# Nanobody swaps against the YjeF N-terminal domain of Nnr

The target is the YjeF N-terminal domain of the bifunctional NAD(P)H-hydrate repair enzyme Nnr from Synechocystis sp.

Target: MQEIENWLFTQGMPVAALMEKAALQTAQRLLTLYPLSTYPRIGVVVGPGHNGGDGLVVARELKLQGYQVQVLQPLDKLKPLTQNHVDYGKSLGIPWVDGVQALAHCDLIIDALFGVGLTRLITGAIADLITTINNLPIPVVSIDLPSGIETDTGEILGVAVEADRSFCLGLWKRAYFQDRALAHLGQTELLGIGLPPQAIA

Starting nanobody, numbered sequentially: QVQLQESGGGLVQAGGSLRLSCAASGYSISELSTGWYRQAPGKEREFVAAIFRDGSKFYADSVKGRFTISRDNAKNTVYLQMNSLKPEDTAVYYCAATLRSYGRSSRYWGQGTQVTVSS

The predicted pose of the binder on its target:
């Protein structure tokens, strides 16, 4: 998947445009599966990379649809595009919350901590956060991959989010077919982002 | 099928105490994340406290230091000790439990118990 995305970007697809496409598809599915009337309060947990960027666009779109959205951002050093979405989300009045306690008031948690490419063990405060998310009595949806799952092997990198649903973006990651990941994936769905056939070959 | 039955609600003067009980049946409480929510008239249901499968406890800021959640696995019951009660604690209190298994979440709710705190 990373090689395919890199090819798209070298051919002129802006990173920001692909992110908007992926996040809009995700937001549309969330509106259907978790309607405002039943799930008005959404907590979005965002990481520093483009998975966090996807999450922030989803947060924006849900806010615009009338959901009460809040963002938990445990890491401060962000990729530039992700920082832009932080700035825009704040400008729209989306609150940034400081602690996992705020997530307990939510009706749905969106996991946008880490996506593809994670290779190191999750430890420390981030591991504690994931453990807390897994114990809260609140449904969890993961964007692209449950945070803490290795993209190809499905290995648990210390700890991983136990998602109720996972929205795989663009192409199925190999982890979705690994027995060791099954306990974390929940209900899985592939969301199309308009990949051309020559990018997949 | 998990069933949850709350008890212990009632009328109490400000500054007083109550203990709520949530008796579970159909599943062992030690395998559930269990918590308390409350809903005052005209307000959204809000989180109060939770006790996780590993026994760790989690509280809303508005009740921290005043409320204590606990669990008795032998009685399959979760408790909420509410001290230093205030009129703003007046609400219907709901017990909730979540069973998480392989990414599947089943949420169960009790019928609620009324707590009224008079000034």
């Amino acid at each position: 998947m990373q090689e395919i995305e890199n090819w798209l970007f070298t051919q002129g697809m802006p990173v920001a445009a692909l992110m908007e496409k992926a996040a809009l598809q995700t937001a549309q599915r969330l509106l259907t599966l978790y309607p405002l009337s039943t799930y008005p309060r959404i907590g979005v947990v965002v990481g520093p990379g483009h998975n966090g960027g996807d999450g922030l666009v989803v947060a924006r779109e849900l806010k615009l649809q009338g959901y009460q959205v809040q963002v938990l951002q445990p890491l401060d050093k962000l990729k530039p595009l992700t920082q832009n979405h932080v700035d825009y989300g704040k400008s729209l009045g989306i609150p940034w919350v400081d602690g996992v306690q705020a997530l307990a008031h939510c009706d749905l948690i969106i996991d946008a901590l880490f996506g593809v490419g994670l290779t190191r063990l999750i430890t420390g405060a981030i591991a504690d956060l994931i453990t807390t998310i897994n114990n809260l009595p609140i449904p969890v949806v993961s964007i692209d991959l449950p945070s803490g799952i290795e993209t190809d092997t499905g290995e648990i990198l210390g700890v991983a989010v136990e998602a109720d649903r996972s929205f795989c973006l663009g192409l199925w990651k190999r982890a979705y077919f690994q027995d060791r990941a099954l306990a974390h994936l929940g209900q899985t769905e592939l969301l199309g982002i308009g990949l051309p056939p020559q990018a997949i070959a | 099928q998990v069933q949850l039955q709350e008890s212990g609600g009632g009328l109490v003067q400000a500054g007083g105490s109550l203990r709520l009980s949530c008796a579970a049946s159909g599943y062992s409480i030690s395998e559930l994340s269990t918590g308390w929510y409350r809903q005052a008239p005209g307000k959204e249901r809000e989180f109060v406290a939770a006790i996780f499968r590993d026994g760790s406890k989690f509280y809303a800021d508005s009740v921290k230091g005043r409320f204590t959640i606990s669990r008795d696995n032998a009685k399959n019951t979760v408790y909420l000790q509410m001290n230093s009660l205030k009129p703003e604690d007046t609400a219907v209190y709901y017990c909730a439990a979540t069973l998480r298994s392989y990414g599947r979440s089943s949420r169960y709710w009790g019928q609620g118990t009324q707590v009224t705190v008079s000034s």

All structures and effects on binding here are a prediction model's presumably reasonable guesses, not measurements.

## Trial 1

What does R100Y+Y102F+G103F do in the binder's CDR3 loop?

Predicted affinity falls, so the starting design remains the template. Y100 loses arginine's salt bridge to target D164 and hydrogen bonds to the I138 and E162 backbones. F102 gains a backbone bond to target A183, apparently too little compensation.

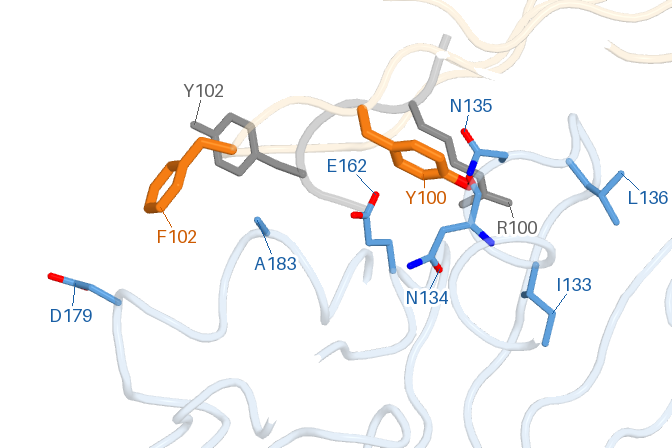
R100Y+Y102F near target N134, E162 and A183, with old side chains gray, new ones orange and target residues blue. Only one of the repeated predictions is pictured each time, with dashes for its possible hydrogen bonds; the description keeps to bonds found in a majority of the models.

## Trial 2

How does R53I+R104T+S105E fare?

It is predicted to be harmless but is not kept. In CDR2, I53 gives up a salt bridge to target E162, while E105 leaves target D164. A shifted pose may offset these losses.

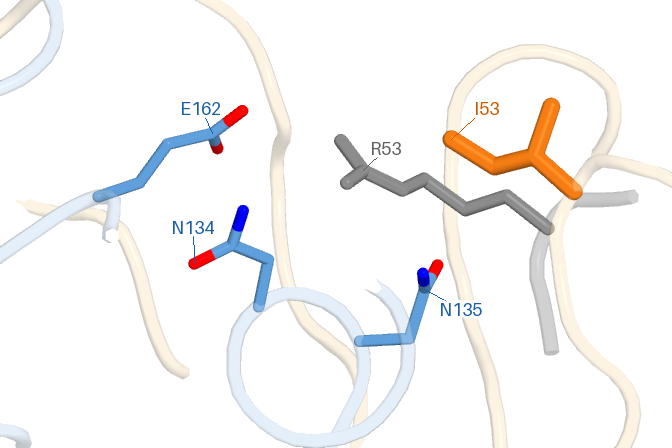
R53I beside target N134, N135 and E162.

## Trial 3

What follows from F52M+Y59L+S105T?

The combination is computed to be unfavorable. T105 adds a hydrogen bond to target D164, but M52 loses the ring's packing against target T132 and L136, and L59 loses a backbone bond to target Q101. These CDR2 losses may dominate.

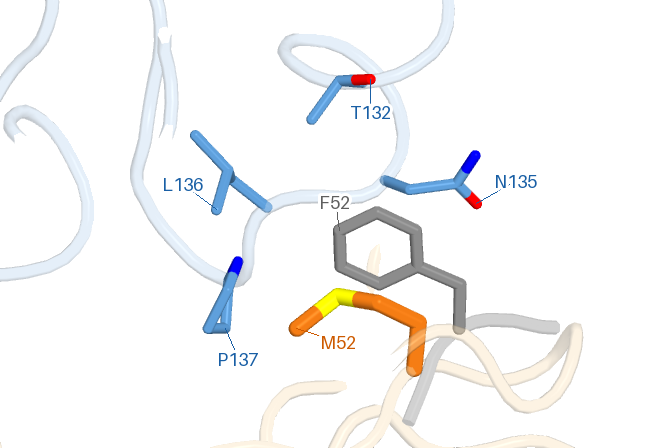
F52M among target T132, N135, L136 and P137.

## Trial 4

What about R100S alone?

Predicted affinity rises sharply, making this the template. Serine trades arginine's backbone bonds and salt bridge to target D164 for a hydrogen bond to E162. The binder repositions, and its R107 now pairs with D164. The smaller residue may permit a better overall fit.

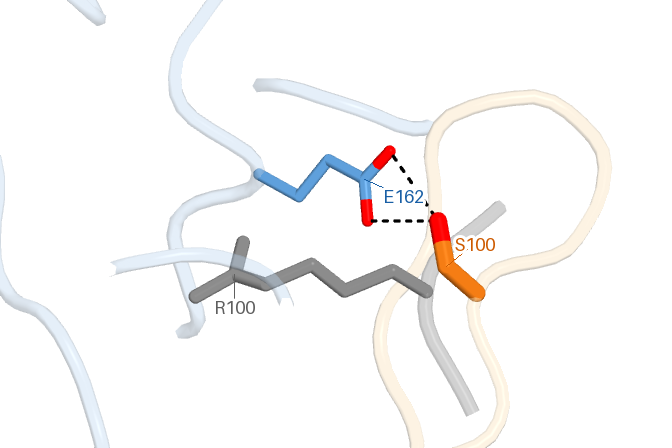
R100S near target E162, with the old binder overlaid on the new pose.

## Trial 5

How does S100R+S105N+R107Y compare?

Predicted affinity holds level, and the template stays. R100 regains its salt bridge to target D164, while Y107 replaces its predecessor's with a hydrogen bond and still lies against target P137 through P139. The exchanges may cancel.

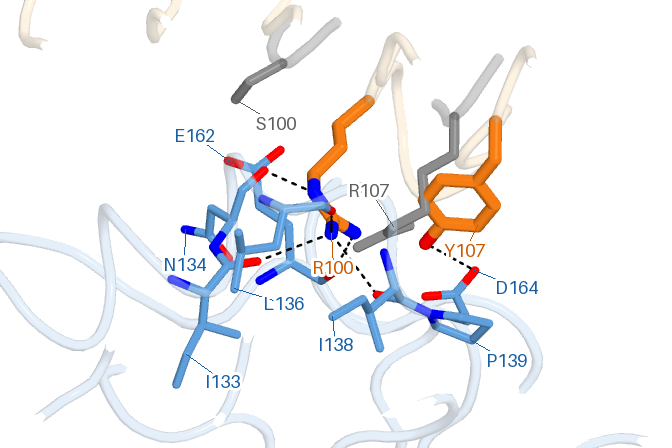
R107Y+S100R near target N134, I138, E162 and D164.

## Trial 6

And T98K+S100R+S105N?

The predicted effect is slightly positive, and all three swaps carry forward. In a shifted pose, CDR3's K98 trades bonds to the target's N135 and L136 backbones for one to I138 and a salt bridge to D164. R100 pairs with target E162, and N105 disengages. Matching both acids with positive charges plausibly helps.

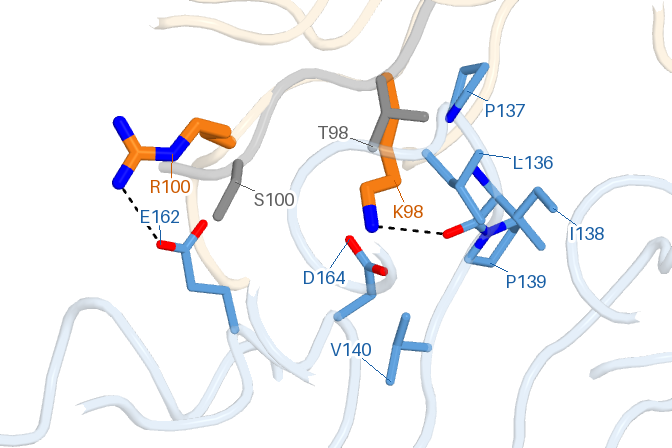
T98K+S100R near target I138, E162 and D164, with the old binder overlaid on the new pose.

## Trial 7

What happens with R53H?

It is predicted to impair binding. Here R53 hydrogen-bonds to target N134 and N135 and pairs with E162, whereas the shorter, mostly neutral histidine only grazes N135. Those hydrogen bonds, absent at the start, may explain why arginine seems more important than in trial 2.

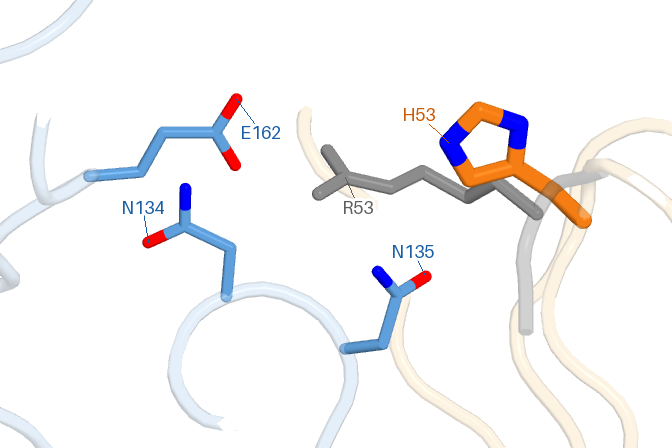
R53H beside target N134, N135 and E162.

## Trial 8

Does K98M change anything?

The swap is computed to be neutral and is set aside. Methionine loses the salt bridge to target D164 but still rests against P137, while binder R100 gains bonds to the target backbone. A long, flexible chain may matter more here than charge.

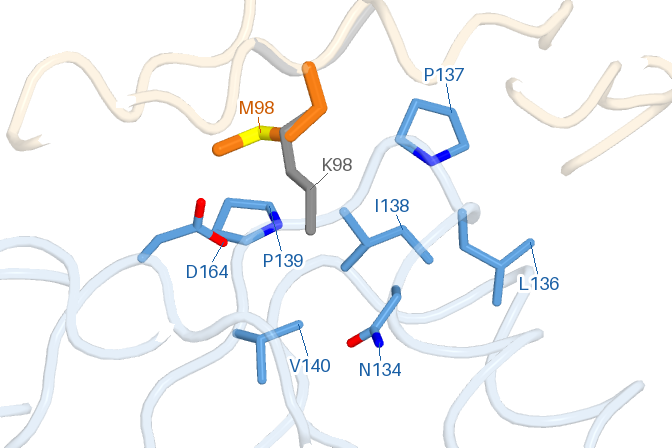
K98M near target P137, P139 and D164.

## Trial 9

Where does R53H+G103L+S106Y lead?

The predicted effect is negative. L103 gains packing against target L182 and Y106 makes no lasting contact, while H53 again forfeits arginine's polar network. Trial 7 suggests that this loss could suffice.

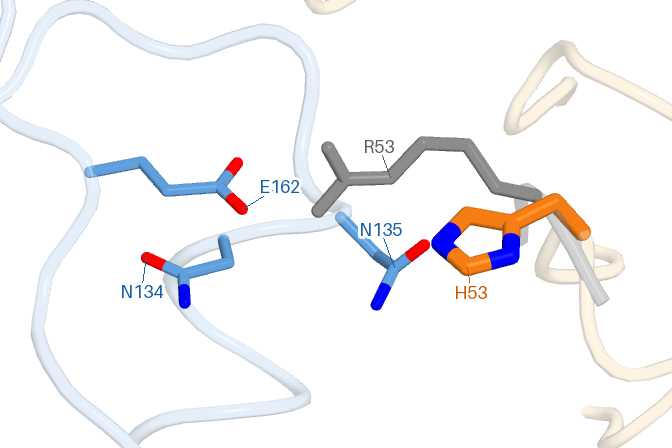
R53H with target N134, N135 and E162.

## Trial 10

What comes of F52H+R53T+R107V?

Predicted affinity falls steeply. H52 loses packing against target T132, T53 disengages, and V107 loses a salt bridge to target D107 and a bond to the P137 backbone. Both loops lose contacts, so no single swap can be blamed.

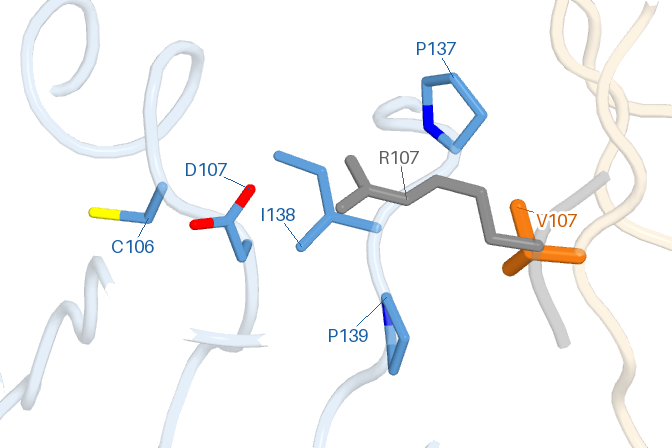
R107V near target D107, P137 and P139.

## Trial 11

What does S106Y do by itself?

It is predicted to be harmless, and the template is unchanged. Serine only brushes target P139 and D164, and tyrosine finds no stable partner, suggesting a peripheral position.

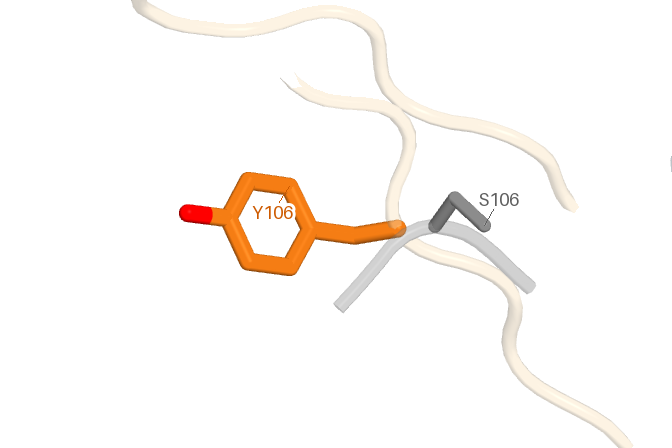
S106Y, with the old binder overlaid on the new pose and no target residue close enough to draw.

## Trial 12

How does F58W+Y102S+R107K turn out?

It is computed to be strongly unfavorable. In CDR2, W58 keeps target V100 and Q101 but loses T132 and L136. K107, though still positive, loses arginine's bonds to target D107 and P137. Binder position 102 has little contact to lose, making the other swaps likelier causes.

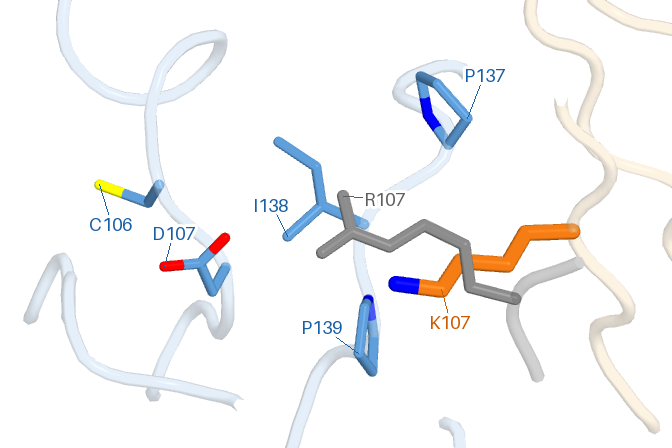
R107K near target D107, P137 and P139.

## Trial 13

What is the effect of F58L+S106Y+R107H?

Predicted affinity rises slightly, and this becomes the template. H107 gives up the salt bridge to target D107, which binder R45 takes over, and instead lies against target I138 and P139 and hydrogen-bonds to D164. L58 touches less than phenylalanine and Y106 stays unengaged, so histidine is a plausible but unproven contributor.

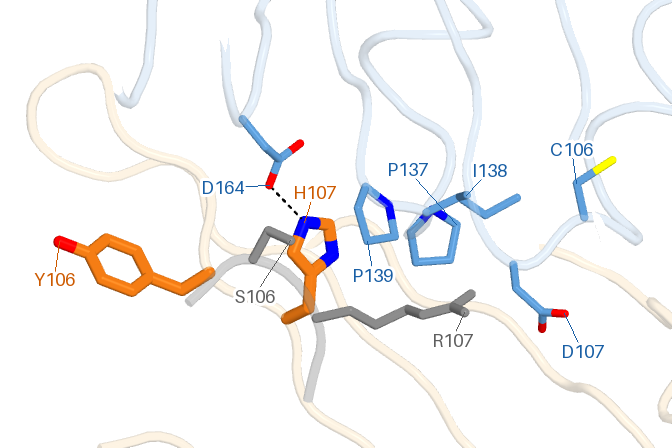
R107H+S106Y with target D107, I138, P139 and D164.

## Trial 14

How does the template respond to F52S+K98N+H107I?

The set is predicted to be very harmful. The pose moves, S52 loses packing against target T132 and L136, and I107 cannot replace histidine's hydrogen bond to target D164. N98 loses lysine's bond to the target's N134 backbone. Any of these may contribute.

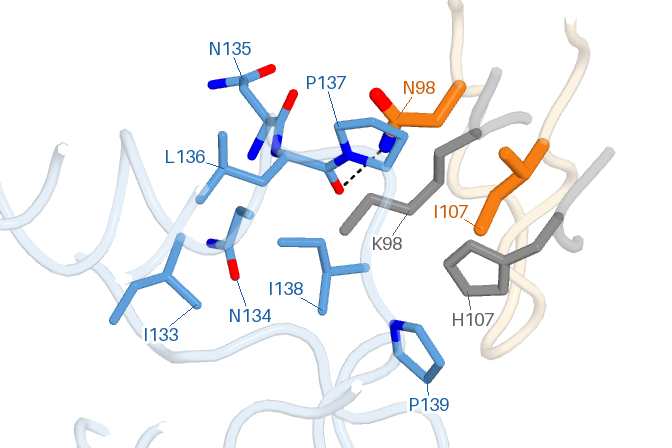
K98N+H107I near target N134, L136, P137 and P139.

## Trial 15

What about K98F?

The predicted effect is strongly negative. Phenylalanine sits against target N135 through P137 but loses lysine's bonds to the N134 and L136 backbones. Since methionine is tolerated in an earlier template, the rigid ring's bulk is a likelier problem than lost polarity.

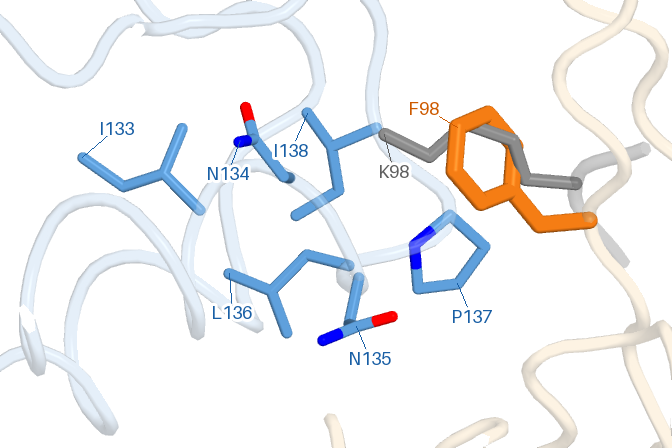
K98F beside target N134, N135, L136 and P137.

## Trial 16

What does S101I+N105S+H107Y bring?

It is predicted to improve binding slightly and becomes the template. Y107 keeps histidine's contacts, adding packing against target P137 and a bond to the I138 backbone. S105 largely releases target D164, and I101 makes no lasting contact. Tyrosine's ring and hydroxyl may suit this proline-rich stretch, though the swap is not isolated.

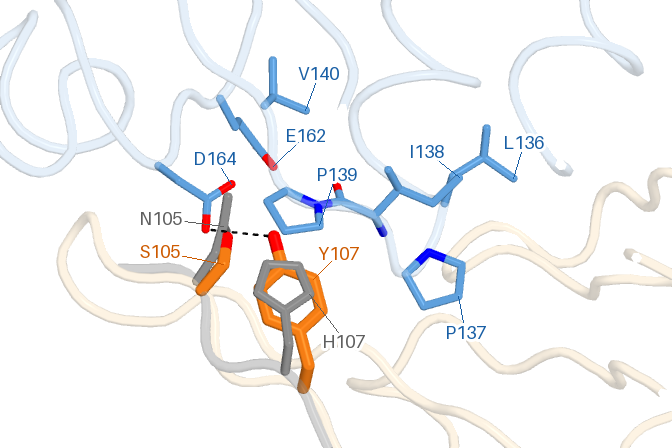
H107Y+N105S near target P137, I138, P139 and D164.

## Trial 17

How does S33A+A96W+R100H compare?

Predicted affinity is about unchanged, so the template stays. In CDR1, A33 loses a hydrogen bond but still touches target N135. W96 keeps contact with target P137, and H100 with target E162 and A183, perhaps explaining the tolerance.

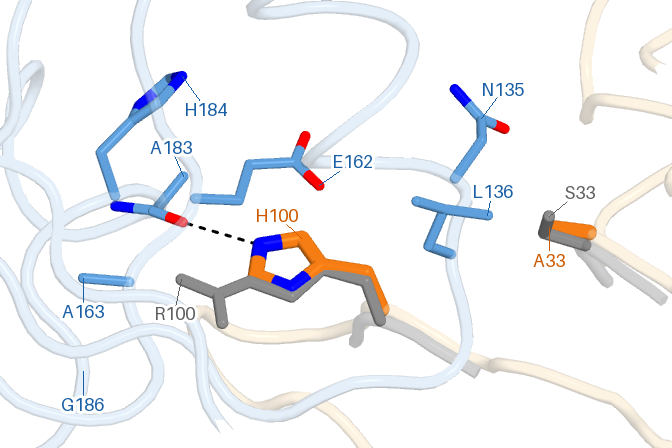
R100H+S33A near target N135, E162 and A183.

## What the target wants

The best design comes from trial 16. It carries F58L+T98K+S101I+S106Y+R107Y and is predicted to bind far better than the start.

Final nanobody: QVQLQESGGGLVQAGGSLRLSCAASGYSISELSTGWYRQAPGKEREFVAAIFRDGSKLYADSVKGRFTISRDNAKNTVYLQMNSLKPEDTAVYYCAAKLRIYGRSYYYWGQGTQVTVSS

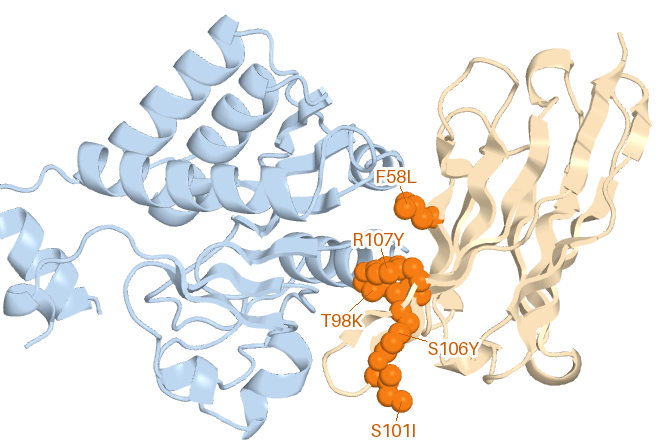
The final complex, with the target pale blue, the binder pale orange and side chains that differ from the start as orange spheres.

The predictions favor a binder that covers target N134 through P139 and offers polar partners to E162 and D164. On the binder, that suggests arginine at 53, a long flexible chain at 98, and a hydrogen-bonding ring at 107. F52 against target T132 and N135 looks worth keeping, although it is only replaced alongside other swaps. Framework residues Y37, E44, R45 and F47, never varied, engage the patch formed by target R41, Q68, A104, H105 and D107.

Binder position 106 appears tolerant, while the preference at 100 depends on its neighbors: serine gives the largest predicted gain, yet arginine returns in a shifted pose. The predictions disfavor histidine at 53, phenylalanine at 98, and combinations that strip packing from CDR2 while removing the polar bonds made by binder position 107.